Side chains at the interface of a minibinder and a nucleotidyl transferase domain

The target is a polymerase nucleotidyl transferase domain-containing protein from Actinomycetes, possibly just one domain of it.

Target sequence: MDLRNRWSILNELCRCAERFPGLELWAFGSMLRSEKPNDLDILIVYNDRADLVALRAMGFWEVTVPAVDIIAMTFDEEHHYKFIELTGALRLYPAV

Starting minibinder, 63 residues: NKINLSEEQKEFLRGIIELLIKEIRTNFDIVHESSDGKIRKEAYEEIETLLEIFDAVKKLVEQ

In silico complex, binder last:
């Protein structure tokens, strides 16, 4: 996955997410087609809200440059909306 | 209903897609942070609408 290598903040986010095995992280938006995105659009899919809250608190994800812009939804919401499919999102975590 | 778009028009629509993503994020934040059932319901309805618009615009850009 070249995206984690391209933006070290995403590699750090994924490393933090390892503490919460029920989470998924997906990259979407303009970063998939541009080398100079204004923001890094990340989807967090969660089952346990406490995991989401803890991960968001572990870093200053949304105030870096480029900022990590997080959309979070439950697995049920993702299945309902098909957000991953609609956006063409690429999985960052878990790997493969 | 195929529409011929210039590359400049497609780039404008890609900018609209980024604005839609930001509005979708805002509404998911509302859902995440609110305990008010009416507020949550309205945010989910907005998400549904925004995703329908997103899908339509994305298809225009990709045709």
């Amino acid at each position: 996955m070249d995206l984690r290598n391209r933006w070290s903040i995403l590699n750090e986010l994924c490393r933090c997410a390892e503490r919460f095995p029920g989470l998924e992280l997906w990259a979407f938006g303009s970063m998939l087609r541009s080398e100079k995105p204004n923001d890094l659009d990340i989807l967090i899919v969660y089952n346990d809200r406490a995991d989401l809250v803890a991960l968001r608190a572990m870093g200053f994800w949304e105030v870096t440059v480029p900022a990590v812009d997080i959309i979070a939804m439950t697995f049920d919401e993702e299945h309902h909306y098909k957000f991953i499919e609609l956006t063409g999102a690429l999985r960052l975590y878990p790997a493969v | 209903n195929k529409i011929n778009l210039s590359e400049e028009q497609k780039e404008f629509l890609r900018g609209i897609i980024e604005l839609l993503i930001k509005e979708i994020r805002t509404n998911f934040d509302i859902v995440h942070e609110s305990s008010d059932g009416k507020i949550r319901k309205e945010a989910y309805e907005e998400i549904e609408t925004l995703l329908e618009i997103f899908d339509a615009v994305k298809k225009l850009v990709e045709q």

The target's site has a nonpolar middle, formed by loop residue Phe28, strand residues Ile70 to Met73, and helical residues Tyr81, Phe83 and Leu86. Its charged residues include Arg33, Asp39, Arg49, Asp69 and Glu77. The binder meets it with two helices.

Every structure and binding effect described here is computed rather than measured. Each design is made from, and compared with, the best one so far, called the current lead.

Q: Could F28L give the binder a tighter hold on the target?

A: No, the predicted hold is far looser. The binder's Phe28, in helix 1, rests against target Ile71, Met73 and Tyr81, while leucine reaches only Met73. Binder Arg25 and Leu51 also lose contacts, suggesting that in this setting the ring helps seat the surrounding interface.

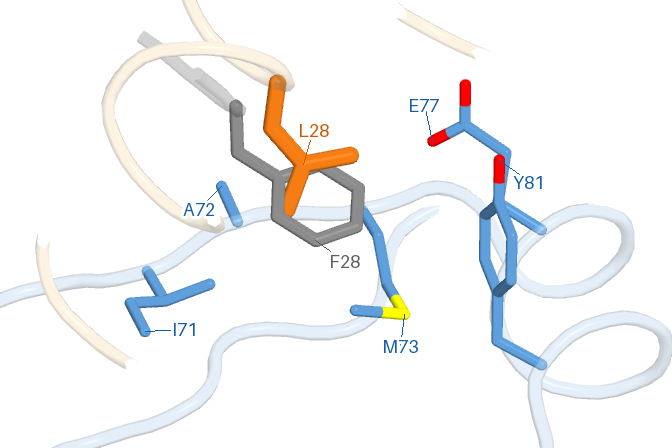
F28L beside target Ile71, Met73 and Tyr81, with the old side chain gray, the new one orange and target residues blue. Only one of the repeated predictions is pictured each time, with dashes for its possible hydrogen bonds; the text goes by what most predictions agree on, which may be fewer bonds.

Q: In terms of binding, is I24V an improvement or a regression?

A: A predicted improvement, and it becomes the current lead. Ile24 in helix 1 grazes target Ile71 and Phe83, and valine grazes only Phe83. Elsewhere, binder Ile21 gains target Phe83 and binder Tyr44 gains Tyr81, although binder Phe28 loses Ile71. A slightly smaller side chain may let the helices settle against these rings.

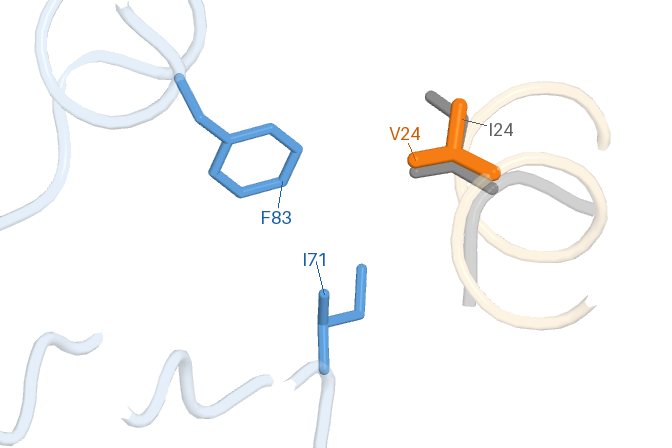
I24V with target Ile71 and Phe83.

Q: In the computational model, does L51P tighten or loosen the complex?

A: It loosens the modelled complex greatly. Leu51 in helix 2 nestles among target Tyr81, Phe83 and Leu86. The proline variant cannot be placed reliably, so its contacts are unknown. Proline lacks the backbone hydrogen that a helix needs, and probably distorts this one while also removing nonpolar bulk.

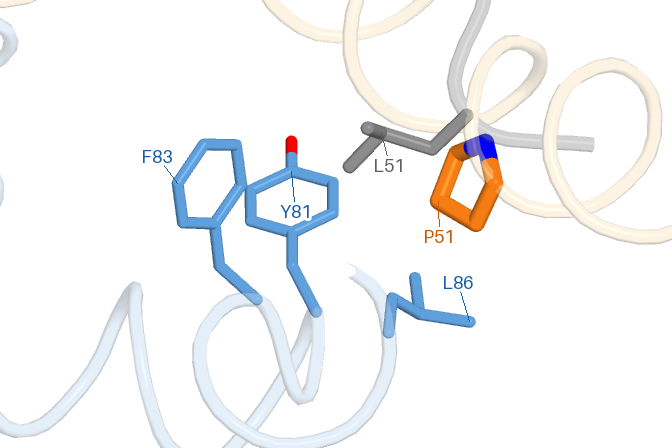
L51P laid onto the earlier design's pose, with target Tyr81, Phe83 and Leu86.

Q: If V24A were adopted, would it be worth keeping for binding purposes?

A: No, predicted binding declines sharply. Valine's light touch on target Phe83 disappears, and binder Tyr44 loses its backbone hydrogen bond to target Tyr81. With isoleucine and alanine both behind valine, position 24 seems to need an intermediate size.

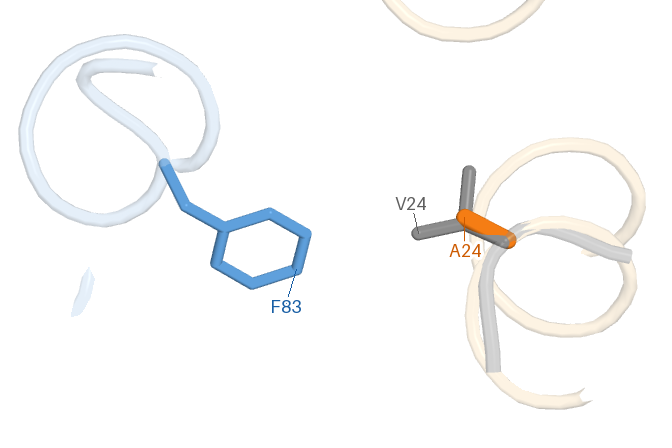
V24A with target Phe83.

Q: Could K22I+L51A strengthen the binder's grip?

A: No, the computed grip is much weaker. Lys22 in helix 1 forms salt bridges with target Asp39 and Asp69, whereas isoleucine finds no lasting partner. Ala51 only brushes target Tyr81 and Leu86 and no longer reaches Phe83. Lost charge pairing and lost packing are both plausible causes, and this design cannot separate them.

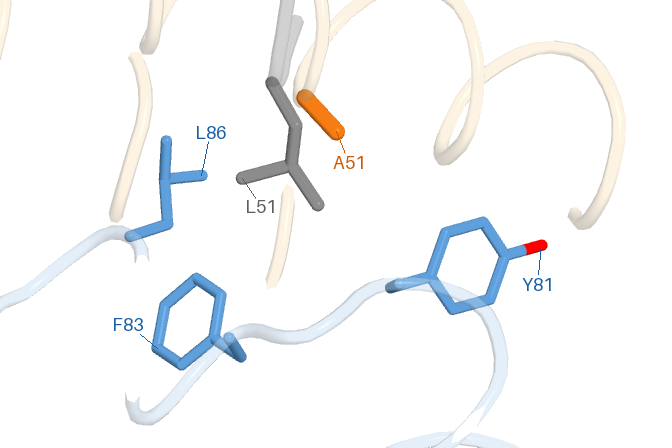
L51A with target Tyr81, Phe83 and Leu86.

Q: Is R25M an improvement or a regression over the current lead?

A: A large regression in predicted binding. Arg25 in helix 1 lies along target Asp69 and Ile71 and pairs its charge with Asp69. Methionine keeps that packing and adds Ile70, but cannot form the salt bridge, and binder Tyr44 loses its backbone hydrogen bond to Tyr81. Nonpolar contact alone appears not to replace arginine.

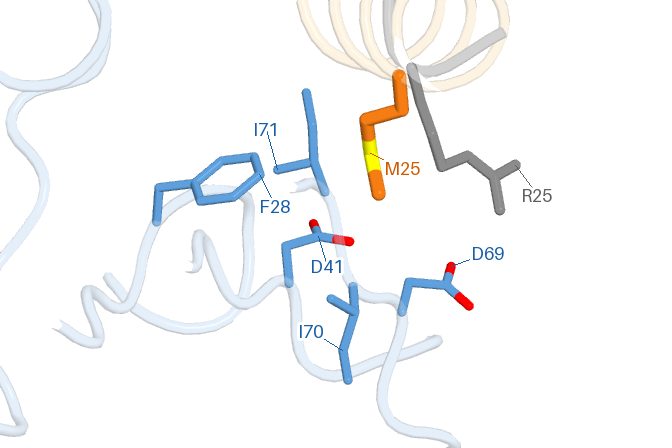
R25M with target Asp69, Ile70 and Ile71.

Q: Does I21H tighten or loosen the modelled complex?

A: Neither; predicted binding is about the same, and Ile21 stays. This helix 1 residue sits against the target's Phe28 and Phe83, and histidine retains only the former. Its flat ring may cover enough surface to compensate.

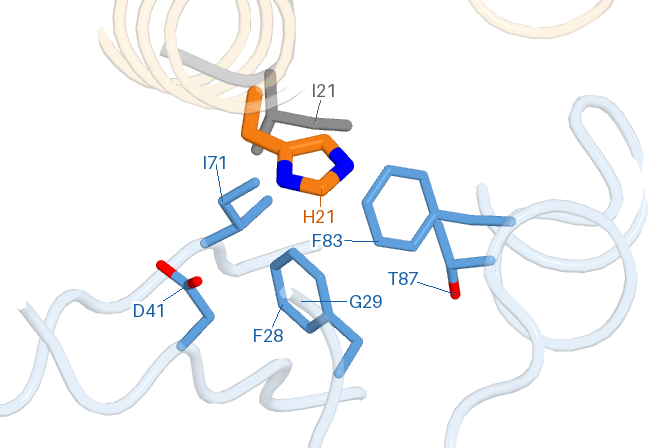
I21H with target Phe28, Asp41 and Phe83.

Q: Would I17M be worth keeping?

A: Yes, predicted binding improves, and it joins the current lead. Neither side chain at this helix 1 position makes steady contact with the target. Farther along, binder His32 trades a hydrogen bond with target Glu77 for hydrogen bonding and packing with Arg49. The contacts do not explain how methionine helps, so the effect may be indirect.

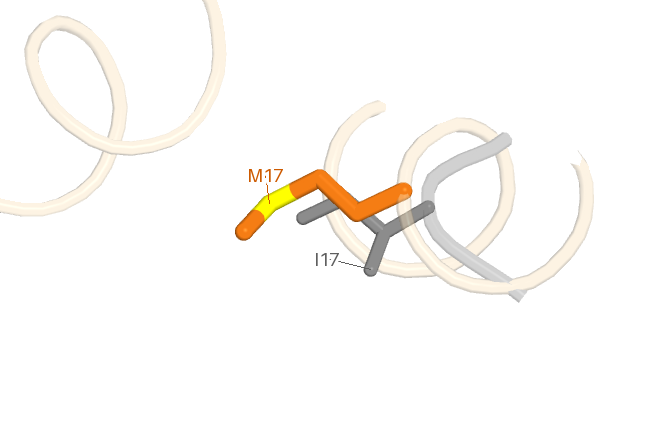
I17M, with no target residue close enough to be drawn.

Q: Could Y44L give a tighter hold?

A: No, the predicted hold is looser. Tyr44 in helix 2 leans on target Glu77 and Tyr81 and hydrogen bonds with both. Leucine preserves the Tyr81 contacts but loses Glu77, and binder His32 loses its hydrogen bond to Arg49. Tyrosine's reach and hydroxyl group probably suit this acidic spot.

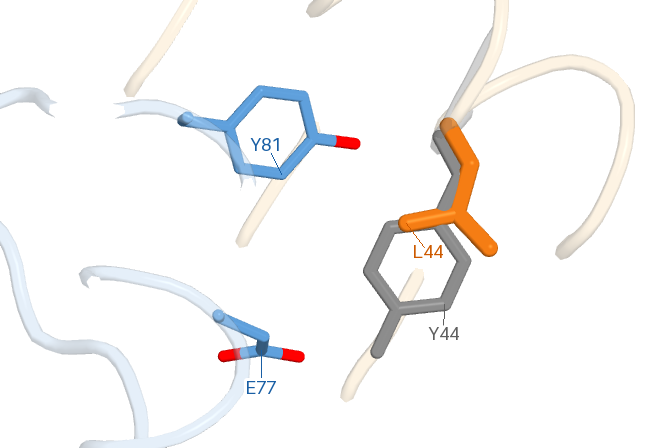
Y44L with target Glu77 and Tyr81.

Q: For binding, is H32L+F54Y an improvement or a regression?

A: A computed improvement, and both replacements are carried forward. In helix 1, His32 touches and hydrogen bonds to target Arg49. Leucine holds Arg49 through packing and a backbone hydrogen bond, and also reaches Leu52. In helix 2, Tyr54 covers target Leu86 and Thr87 as phenylalanine does. The added nonpolar contact may help, but neither replacement can be credited alone.

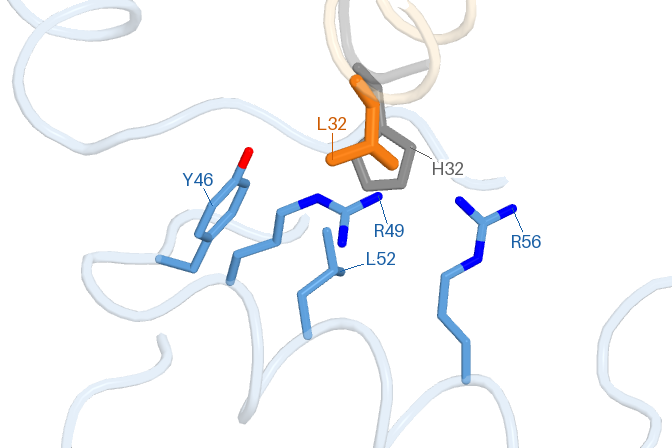
H32L with target Tyr46, Arg49, Leu52 and Arg56.

Q: In the model, does E18D tighten or loosen the complex?

A: Neither; the modelled hold is essentially unchanged, and Glu18 stays. In the current lead this helix 1 glutamate only skims target Ser30 and Arg33, and the shorter aspartate makes no steady contact. There is apparently little to lose.

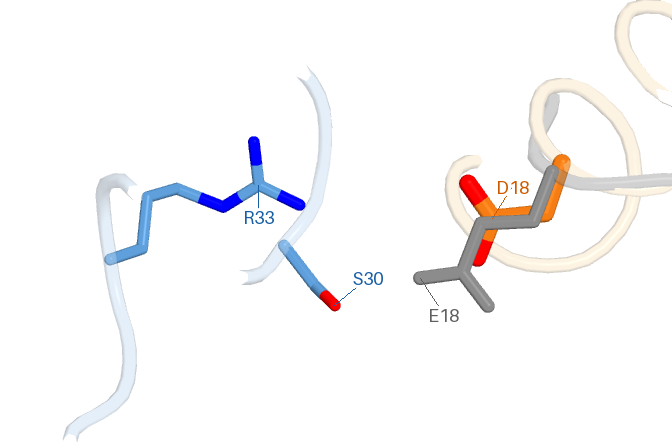
E18D with target Ser30 and Arg33.

Q: If R25I were adopted, would it be worth keeping?

A: No, predicted binding declines. Binder Arg25 now lies across target Ile70 and Ile71, and isoleucine meets only Ile71. Arginine shows no salt bridge in this lead, so that bond cannot be the whole explanation. Since methionine also falls short, length and a charged tip may both matter.

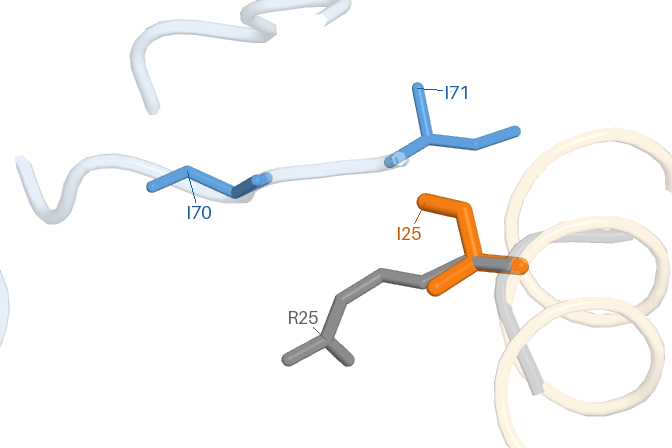
R25I with target Ile70 and Ile71.

Q: Could I21W+Y44R tighten the binder's hold?

A: No, the expected hold is far looser. Trp21 keeps isoleucine's contacts with the target's Phe28 and Phe83 and adds Thr87. Arg44 gives up tyrosine's hydrogen bonds and packing at target Glu77 and Tyr81, scarcely reaching the latter. That loss echoes Y44L, though tryptophan's bulk may contribute too.

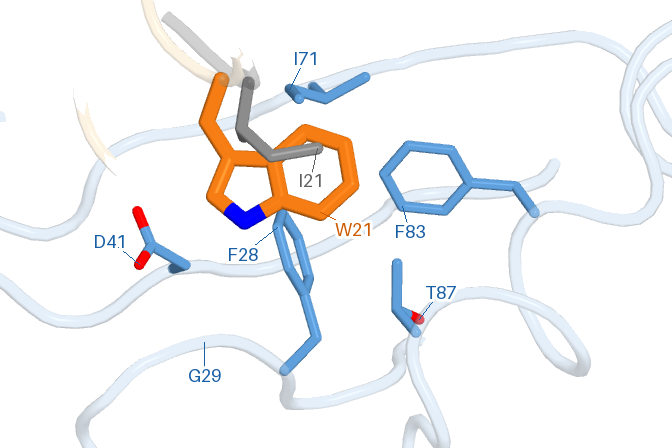
I21W with target Phe28, Phe83 and Thr87.

Q: Is F28L+L32A an improvement or a regression in binding?

A: Neither; it is predicted to perform on par, and the current lead stands. Binder Phe28 spans target Ile71, Met73, Glu77 and Tyr81, while leucine keeps Ile71 and Met73. Ala32 exchanges leucine's hold on target Arg49 and Leu52 for glancing contact with Tyr46 and Arg49. F28L is very costly in the starting design, so its effect seems to depend on the surrounding sequence. Retaining Ile71 may help, but the contacts do not settle the matter.

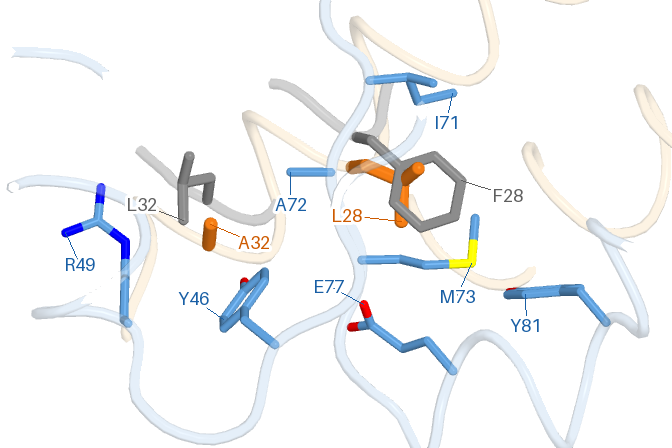
F28L+L32A with target Tyr46, Arg49, Ile71, Met73 and Tyr81.

Q: Does L32D tighten or loosen the computed complex?

A: Neither; predicted binding stays level, and Leu32 remains. Aspartate replaces leucine's packing against target Arg49 and Leu52 with a salt bridge to Arg49. Arginine offers both a nonpolar stem and a charged tip, which may make this an even trade.

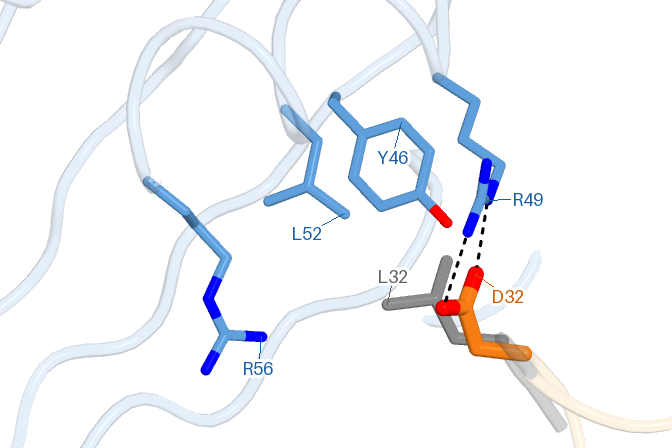
L32D with target Arg49, Leu52 and Arg56.

Q: Would L32Q be worth adopting?

A: Not especially; predicted binding barely changes. Glutamine keeps the backbone hydrogen bond to target Arg49, moves its packing from Arg49 and Leu52 to Ala72, and hydrogen bonds to the backbone of Ala72. Position 32 appears to have several comparable ways to meet the target.

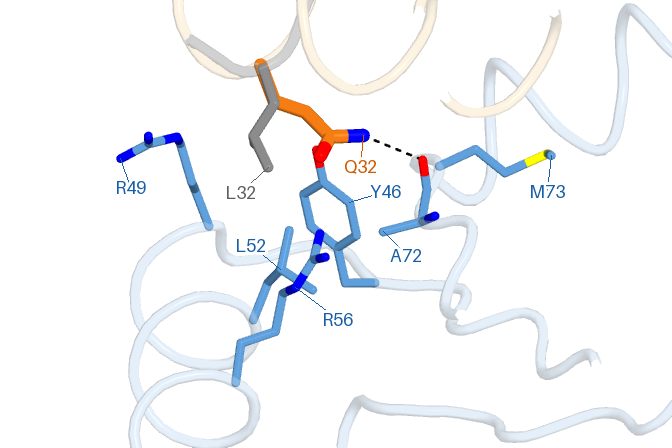
L32Q with target Arg49, Leu52 and Ala72.

Q: Could F28W give the binder a tighter hold?

A: No, the predicted hold is looser. Tryptophan keeps all of phenylalanine's partners and adds packing and a hydrogen bond at target Ala72. However, binder Leu32 loses its packing against Arg49, and binder Tyr44 loses its backbone hydrogen bond to Tyr81. The larger ring may gain its contacts at its neighbours' expense.

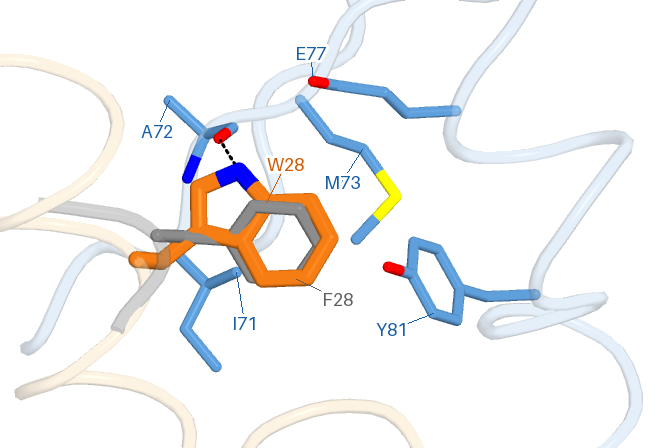
F28W with target Ile71, Ala72, Met73, Glu77 and Tyr81.

The best design overall is I17M+I24V+H32L+F54Y. It is predicted to bind far better than the start, with a confidently modelled interface.

Final sequence: NKINLSEEQKEFLRGIMELLIKEVRTNFDIVLESSDGKIRKEAYEEIETLLEIYDAVKKLVEQ

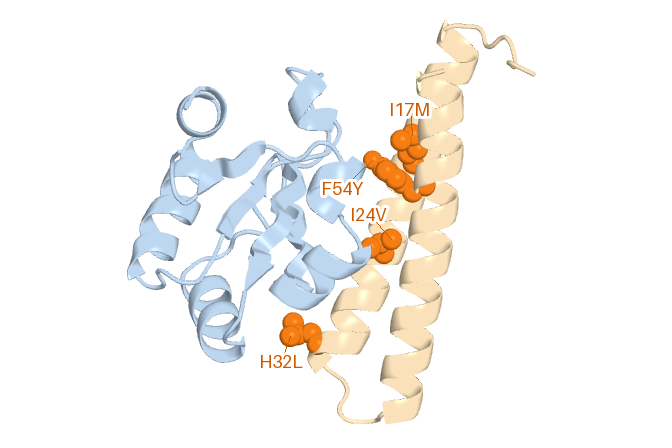
The final complex, with the target pale blue, the binder pale orange and the side chains of I17M+I24V+H32L+F54Y as orange spheres.

The predictions favor a binder that covers the target's nonpolar middle with closely fitted side chains. On helix 2, that means Leu51 against target Tyr81, Phe83 and Leu86, Tyr44 reaching Glu77 and Tyr81, and a ring at position 54 over Leu86 and Thr87, although only aromatic residues are compared there. On helix 1, they favor Phe28 over target Ile71 and Met73, the long, charged Arg25 along the strand, a medium-sized valine at 24, and methionine at 17, away from direct contact. Binder Lys22 complements target Asp39 and Asp69, though its separate contribution is untested.

The predictions leave room for aspartate at binder position 18, histidine at 21, and nonpolar, polar or acidic side chains at 32. They argue against proline at 51, alanine at 24, nonpolar substitutes for Arg25, and giving up the contact between Tyr44 and target Glu77. At binder position 28, phenylalanine is the most dependable predicted choice, since leucine is tolerated in only one setting and tryptophan fares worse despite touching more of the target.